A tryptophan sits on one helix of UDP-glucose 4-epimerase from Herbaspirillum, near a loop of hydrophobic and arginine side chains. This surface is the target of an antibody Fv. Every structure and binding change here is computed, not measured.

Target sequence: MQAPVHHQEQYKGFHISLRCSGAQGLWEVSDVHIAHGSAMAPALFPRRQLPGRFESAGLAIERGMGWARAVIDNLDPALDGERTAS

Starting design: VH: QVQLVQSGAEVKKPGASVKVSCKASGYTFTSYFMNWVRQAPGQGLEWMGDIYPPLNDAQYDKKFQGRVTMTRDTSISTAYMELSRLRSDDTAVYYCARLSQGLPSSKGLDVWGQGTTVTVSS VL: DIQMTQSPSFLSASVGDRVTITCRASQGIYSELAWYQQKPEKAPKRLIYAASSLDSGVPSRFSGSGSGTEFTLTISSLQPEDFATYYCQQGYSTPWTFGQGTKLEIK

Predicted structure:
């Protein structure tokens, strides 16, 4: 019933994009996209939904952002350093 | 040397449960998704789900939802997959596999465990 | 869910032949495709990621191409050790899905 809500945020050089979809007053994170450097870069990992339903878009956004930041914070710098050498 | 070493073969009766372990070494366990893929005899590869170790967050293919639980113990760099209410068609080799992670994008499943054969027979 | 369809399911060829295996996705996946080789009683081994990038240690006779919905794996001159089953896998979105496999046998 509600239009999807989009949220974008920069975090530690990554661009995080969330799509939250709502039906009958419950919201979910229907897409998580994380890219290095810009929103146009390839996804850091495959796009995915996150489990869970929330009573507002704001709560779904908080869940999605917490998840995305945790993923970014746990990247392996040893392997990423080898793969990110310019 | 990145390595995934799985627990040994299992023989189970229908209705039982099985828990397979996958011990990681040679890399930072909490930086990579761990995936579980199974292969029935003579059949193709079937993705079961994954877990993100820092958050203990698991996602399952709908085929296994309600019967599978994926967990981990970060203190020993080990992932687990438990499948309950076993049926004969759950007979398969079960693999753990690490999601390759690097910039700018993920690159599929780069390291696989040796596989754990689970046989479900009456 | 994104379905992956491989063709052919079975292929018989001679050493030295050029072999092509095709993979089709049920929707666009950009270049988010990997190819795996599996020999009997062994775990799969990744050959190619991002549709065309060769994994370290993979012989240069292997190549991948395609984007969107159509992808190919090519072995330019088949060797005896290439006798295996090959799988494509989309890495665009979960659930992960594999093609049904192509069993390559020596004629």
């Amino acid at each position: 019933m509600q239009a999807p809500v989009h949220h974008q945020e920069q975090y530690k050089g990554f661009h995080i994009s969330l799509r939250c979809s709502g039906a009958q007053g419950l919201w979910e994170v229907s897409d998580v996209h994380i890219a290095h450097g810009s929103a146009m870069a390839p996804a850091l990992f495959p796009r995915r939904q996150l489990p869970g339903r929330f009573e507002s878009a704001g709560l779904a956004i908080e869940r999605g952002m917490g998840w995305a930041r945790a993923v970014i914070d746990n990247l392996d710098p040893a392997l990423d350093g080898e793969r990110t050498a310019s | 040397q990145v390595q995934l070493v799985q627990s040994g073969a299992e023989v189970k009766k229908p209705g039982a449960s099985v828990k397979v372990s996958c011990k990681a070494s040679g890399y930072t366990f909490t930086s990579y998704f761990m995936n579980w893929v199974r292969q029935a005899p003579g059949q193709g590869l079937e993705w079961m789900g994954d877990i993100y170790p820092p958050l203990n967050d698991a996602q399952y293919d709908k085929k296994f939802q309600g019967r599978v639980t994926m967990t981990r113990d970060t203190s020993i760099s080990t992932a687990y997959m438990e499948l309950s209410r076993l049926r004969s068609d759950d007979t398969a080799v079960y693999y753990c596999a690490r999601l390759s992670q690097g910039l700018p994008s993920s690159k599929g499943l780069d390291v696989w465990g040796q596989g754990t054969t689970v046989t479900v027979s009456s | 869910d994104i379905q992956m369809t491989q063709s052919p399911s079975f292929l018989s060829a001679s050493v030295g032949d050029r072999v092509t295996i095709t993979c089709r996705a049920s929707q666009g996946i950009y270049s988010e495709l990997a190819w795996y080789q599996q020999k009997p009683e062994k775990a799969p081994k990744r050959l190619i990621y991002a549709a065309s990038s060769l994994d370290s240690g993979v012989p240069s006779r292997f190549s991948g191409s395609g984007s969107g919905t159509e992808f190919t794996l090519t072995i330019s001159s088949l060797q005896p050790e290439d006798f295996a089953t090959y799988y494509c896998q989309q890495g665009y979105s979960t659930p992960w899905t594999f093609g049904q496999g192509t069993k390559l046998e020596i004629k």

Numbering is sequential along each chain, and residues without a chain label belong to the target. At the start, CDR-H2 lies along the helix bearing W67, V71 and N74, while CDR-H3 and CDR-L3 meet the loop from P42 to R47. Each round alters the working design, the best so far.

Problem: Is the heavy-chain S106T variant predicted to bind more tightly than the starting design?

Solution: No, less tightly, so serine stays. This CDR-H3 serine rests against F45 and shares a backbone hydrogen bond with L44. Threonine's extra methyl may crowd that approach, but the variant cannot be placed reliably enough to tell.

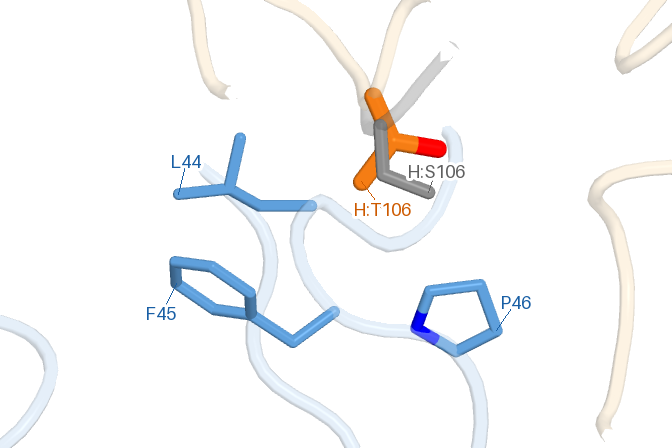
Heavy-chain S106T near L44, F45 and P46, with the old side chain gray, the new one orange and target residues blue. The close-ups each come from a single predicted structure, whose polar contacts are dashed; the text counts only contacts that most of the models share.

Problem: Which direction does binding move with heavy-chain D50E/L55F and light-chain E32L?

Solution: Sharply downward in the prediction, and the set is dropped. In CDR-H2, heavy-chain D50 forms a salt bridge with R48, and heavy-chain L55 lies against W67 and A70. Light-chain E32, in CDR-L1, only grazes P42. Larger CDR-H2 side chains may fit poorly, but the variant's position is uncertain and no replacement can be blamed alone.

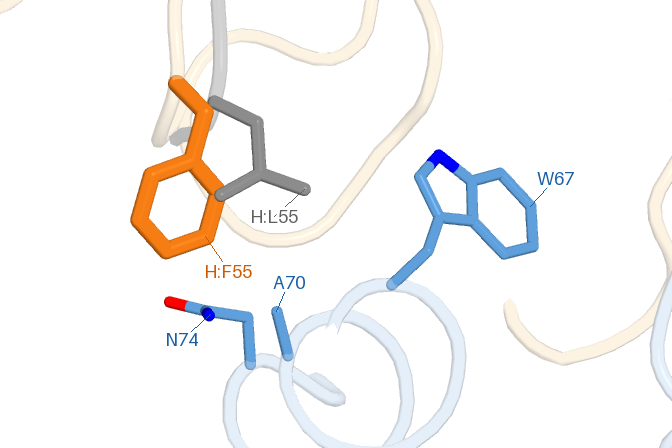
Heavy-chain L55F, overlaid on the earlier design's pose, near W67, A70 and N74.

Problem: If we introduce heavy-chain P54K, should we expect the binder to improve?

Solution: Yes, a large improvement is expected, and this becomes the working design. Lysine, like proline, touches N74 from CDR-H2. Around it, heavy-chain Y52 and the backbone of heavy-chain T30 gain hydrogen bonds to N74, and heavy-chain L99 meets F45, although heavy-chain S106 loses its bond to L44. Removing the rigid proline may let neighbouring residues settle against the helix.

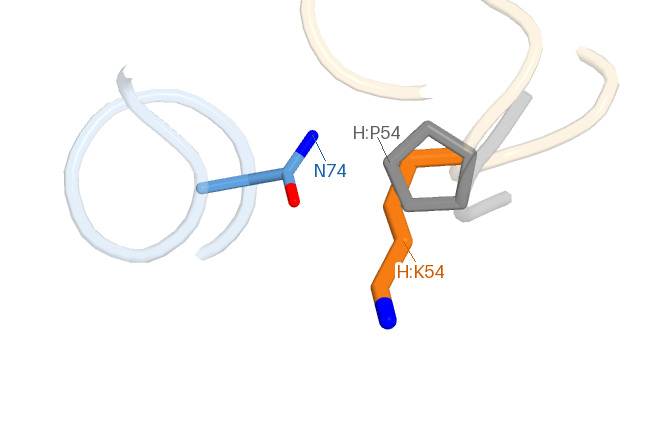
Heavy-chain P54K beside N74.

Problem: What is the net effect on binding of heavy-chain G102S/P104V/K107P?

Solution: A predicted net gain, so these CDR-H3 replacements are carried forward. The serine hydrogen-bonds to E82, where glycine merely brushed L44, while the valine loosens the old proline's contact with P42. The new proline nestles against L44 and F45, replacing a lysine close to the positive R83. Heavy-chain L103 also gains contact with L79 and E82. Relief of charge repulsion plausibly helps, but the credit belongs to the set.

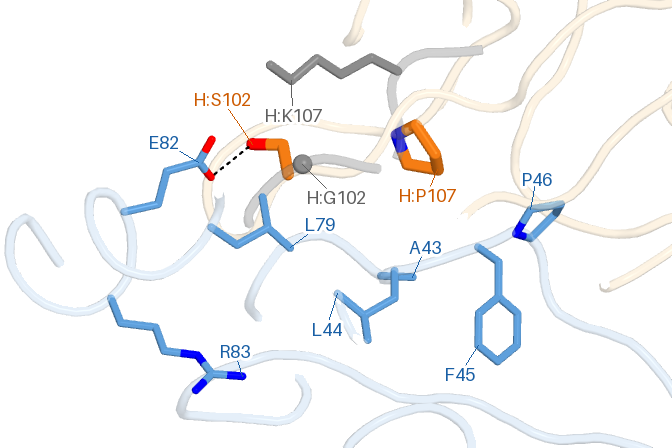
Heavy-chain G102S/K107P near L44, F45, L79, E82 and R83.

Problem: Is the heavy-chain Y52R variant predicted to bind more tightly than the working design?

Solution: No, far less tightly, and tyrosine stays. This CDR-H2 residue covers V71 and hydrogen-bonds to N74. The variant gives no dependable structure, but a flexible, charged arginine is probably a poor substitute for a ring on a hydrophobic valine.

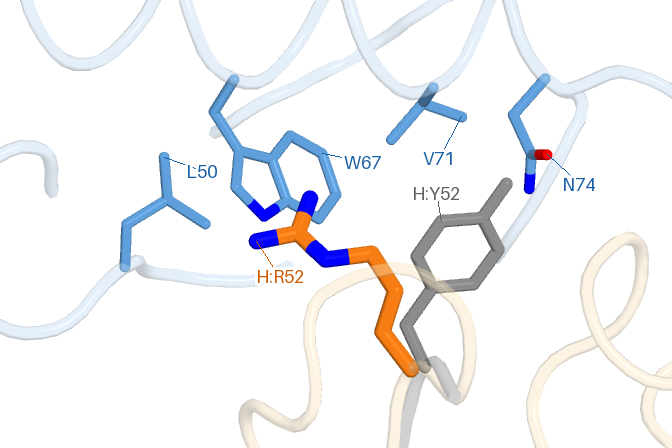
Heavy-chain Y52R, overlaid on the earlier design's pose, near L50, W67, V71 and N74.

Problem: Which way does binding move with heavy-chain Q59L?

Solution: Predicted binding stays about flat, so glutamine remains. Both side chains reach R48 from CDR-H2. Leucine also touches Q49, while light-chain T94 loses contact with P46, and these small changes may offset each other.

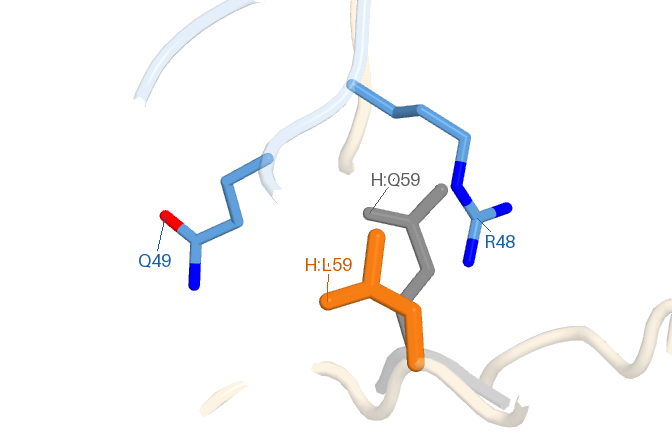
Heavy-chain Q59L beside R48 and Q49.

Problem: Should we expect heavy-chain D57S to improve the binder?

Solution: No, expect a steep decline, and aspartate is retained. This CDR-H2 residue hydrogen-bonds to W67, and in the starting design it also pairs with R63. Serine is shorter and uncharged, so it may fail to reach the tryptophan's ring NH, though the variant's own contacts are unresolved.

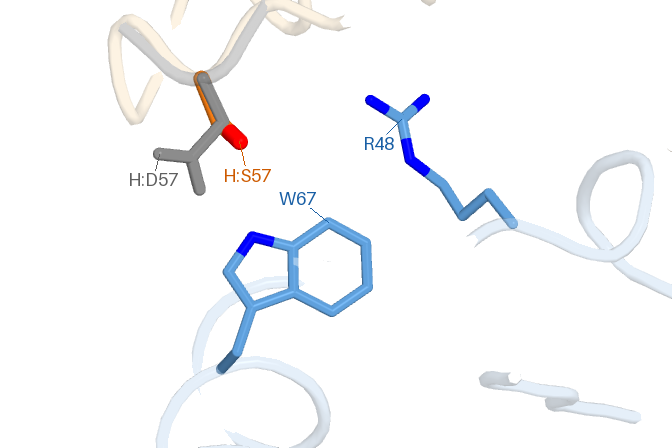
Heavy-chain D57S, overlaid on the earlier design's pose, near R48 and W67.

Problem: What is the net effect of giving the working design heavy-chain Y52N?

Solution: A large predicted loss in binding, so tyrosine stays again. Asparagine can form hydrogen bonds, but is probably too small to cover V71 while reaching N74. With no trustworthy placement of the variant, this remains an inference.

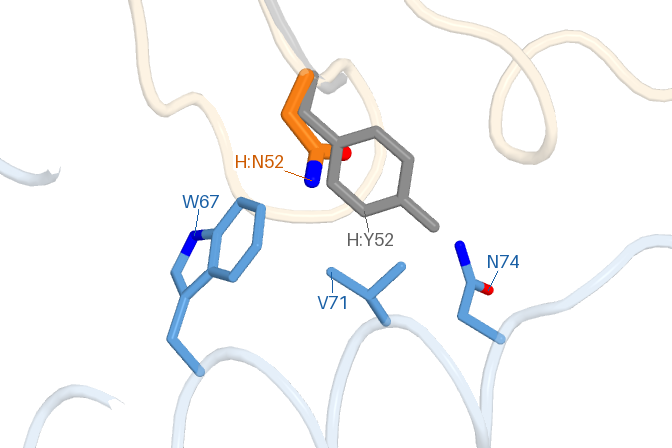
Heavy-chain Y52N, overlaid on the earlier design's pose, near W67, V71 and N74.

Problem: Does light-chain Y92D tighten predicted binding?

Solution: No, it is about as tight, and the working design stands. Aspartate gives up the tyrosine's packing against R47 but keeps the backbone hydrogen bond to it. That bond may matter more than the side chain at this CDR-L3 position.

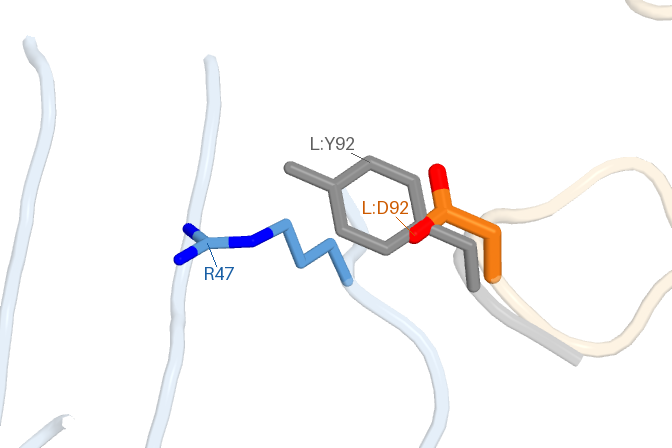
Light-chain Y92D beside R47.

Problem: Which direction does binding move with heavy-chain F33L/Q101P and light-chain Y92F?

Solution: Far downward, as computed, and none is kept. In CDR-H1, phenylalanine spans F45, R48 and W67, whereas leucine reaches only F45. In CDR-H3, proline retains L79 and picks up L44 and F45, but loses glutamine's contact with L75 and its hydrogen bond to the D76 backbone. Light-chain F92 holds R47 as tyrosine does. The heavy-chain replacements are therefore the likelier causes, though neither is tested alone.

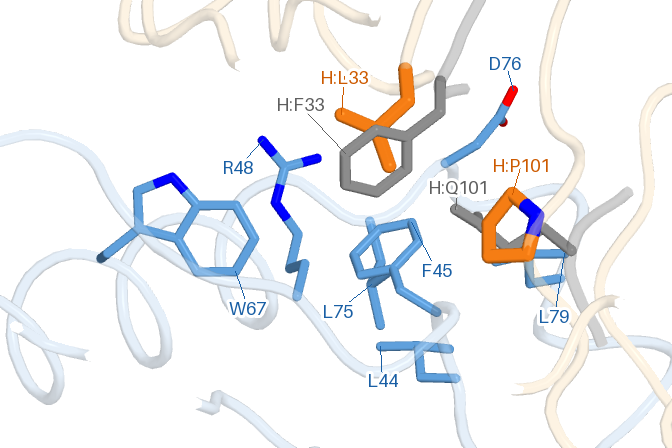
Heavy-chain F33L/Q101P near F45, R48, W67, L75, D76 and L79.

Problem: If we introduce heavy-chain Y52W, should we expect improvement?

Solution: No, expect a decline, so the working design is unchanged. Tryptophan still covers V71 and adds A70, but lacks tyrosine's hydrogen bond to N74. Heavy-chain T30 also loses its bond to N74, and heavy-chain L55 leaves W67 and A70. The bulkier ring seems to preserve hydrophobic contact while displacing its neighbours.

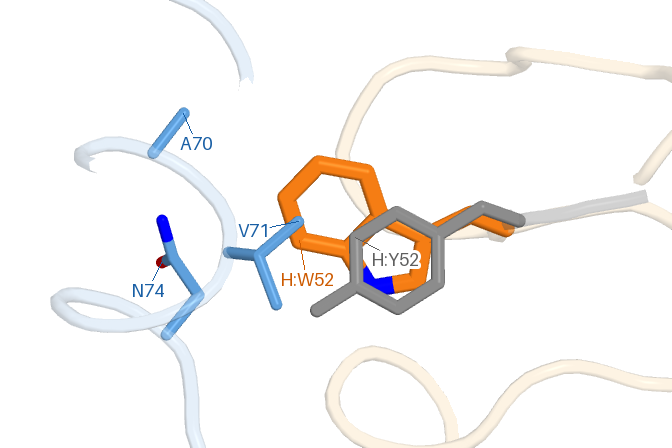
Heavy-chain Y52W near A70, V71 and N74.

Problem: What net effect does light-chain W96L have on binding?

Solution: A computed net gain, and leucine joins the working design. Both side chains sit against P46 from CDR-L3, and light-chain T94 loses its contact with that proline. A smaller hydrophobic group may fit more easily, but the contacts do not explain the gain.

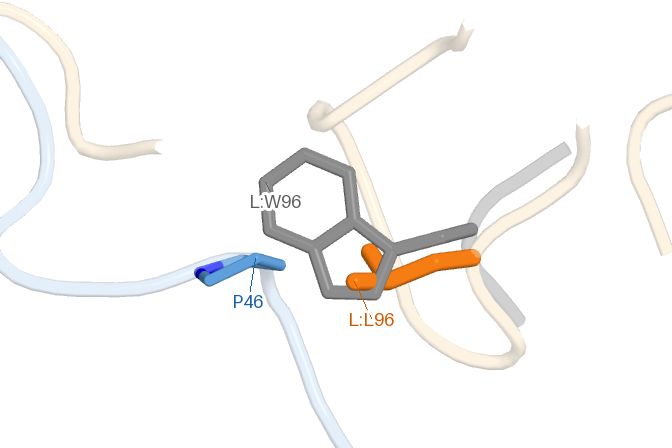
Light-chain W96L beside P46.

Problem: Is the heavy-chain S31F/Y32N/L99I variant expected to bind more tightly than the working design?

Solution: No, less tightly, and it is set aside. In CDR-H1, phenylalanine spreads over N74 to P77 but loses serine's hydrogen bond to the N74 backbone. Asparagine makes no lasting contact where tyrosine bonds to D76. In CDR-H3, isoleucine keeps P46 but not F45. Heavy-chain T30 and heavy-chain Y52 also lose their bonds to N74, suggesting that the added packing cannot repay the set's disruption of this polar network.

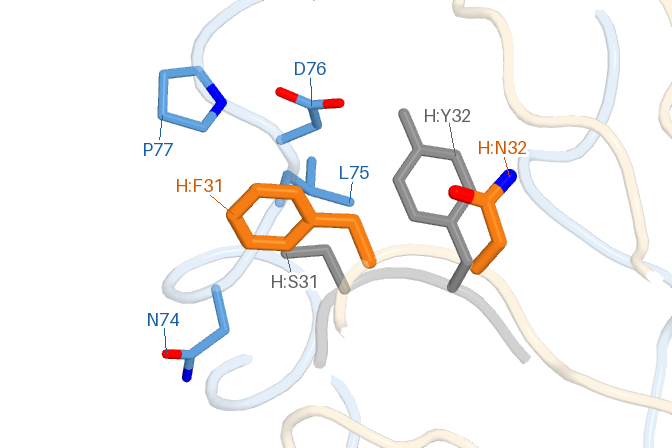
Heavy-chain S31F/Y32N near N74, L75, D76 and P77.

Problem: Which way does binding move with heavy-chain K54Y/L99M/P107Y?

Solution: Hardly at all in the prediction, so the set is not adopted. Heavy-chain Y54 touches N74 as lysine does, and methionine keeps P46 but loses F45. Heavy-chain Y107 adds A43 and P46 to proline's contacts with L44 and F45, while heavy-chain Q101 leaves L75. Gains and losses may cancel.

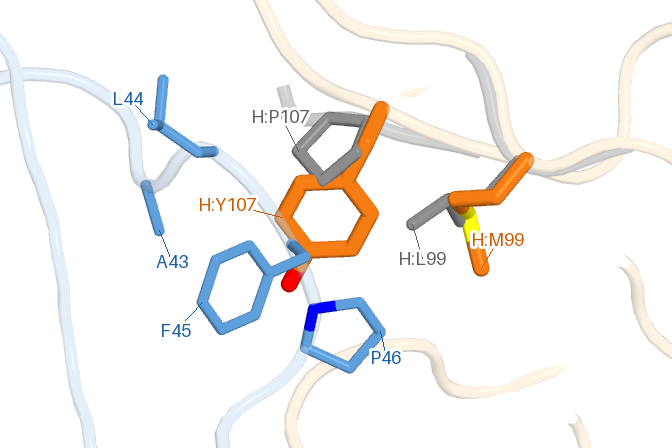
Heavy-chain L99M/P107Y near A43, L44, F45 and P46.

Problem: Should we expect the binder to improve with light-chain Y92H?

Solution: No, expect no meaningful change, and tyrosine is kept. Histidine preserves the packing and backbone bond with R47 and adds a further hydrogen bond, while light-chain E32 gains a salt bridge to the same arginine. These polar contacts may only repay the cost of displacing water.

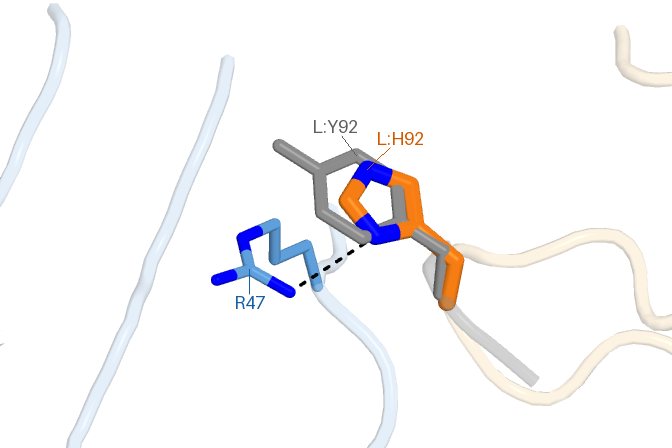
Light-chain Y92H beside R47.

The best design overall carries heavy-chain P54K/G102S/P104V/K107P and light-chain W96L. It is predicted to bind far better than the start, and its interface is modelled with confidence.

Final design: VH: QVQLVQSGAEVKKPGASVKVSCKASGYTFTSYFMNWVRQAPGQGLEWMGDIYPKLNDAQYDKKFQGRVTMTRDTSISTAYMELSRLRSDDTAVYYCARLSQSLVSSPGLDVWGQGTTVTVSS VL: DIQMTQSPSFLSASVGDRVTITCRASQGIYSELAWYQQKPEKAPKRLIYAASSLDSGVPSRFSGSGSGTEFTLTISSLQPEDFATYYCQQGYSTPLTFGQGTKLEIK

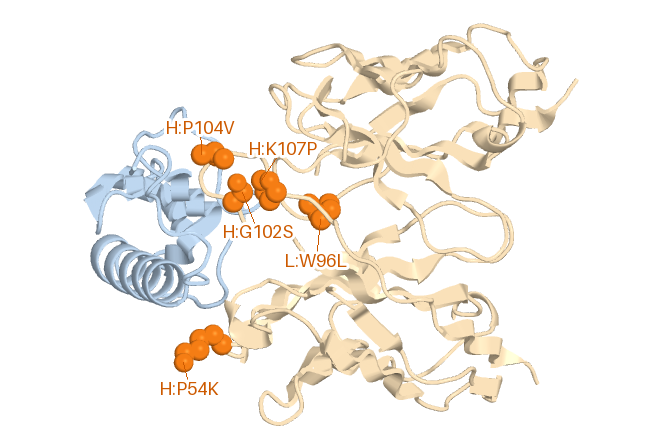
The whole final complex, with the target pale blue, the binder pale orange and side chains that differ from the start as orange spheres.

Along the target's helix, the predictions favor well-fitted rings and hydrogen bonds: tyrosine at heavy-chain 52 for V71 and N74, aspartate at heavy-chain 57 for W67, and lysine over proline at heavy-chain 54. Evidence from grouped replacements also supports keeping heavy-chain S31, Y32 and Q101 for bonds around N74 and D76, heavy-chain F33 between helix and loop, and heavy-chain D50 opposite R48.

Against L44, F45 and P46, they favor hydrophobic side chains, with leucine at light-chain 96 and, less certainly, leucine at heavy-chain 99 and proline at heavy-chain 107. Light-chain 92 holds R47 through its backbone and tolerates varied side chains, and heavy-chain 59 accepts glutamine or leucine.

The predictions argue against trading away heavy-chain Y52, shortening heavy-chain D57, putting threonine at heavy-chain 106 and, probably, placing positive charge near R83. Extra contacts alone do not ensure better predicted binding, particularly when they cost the hydrogen bonds to N74.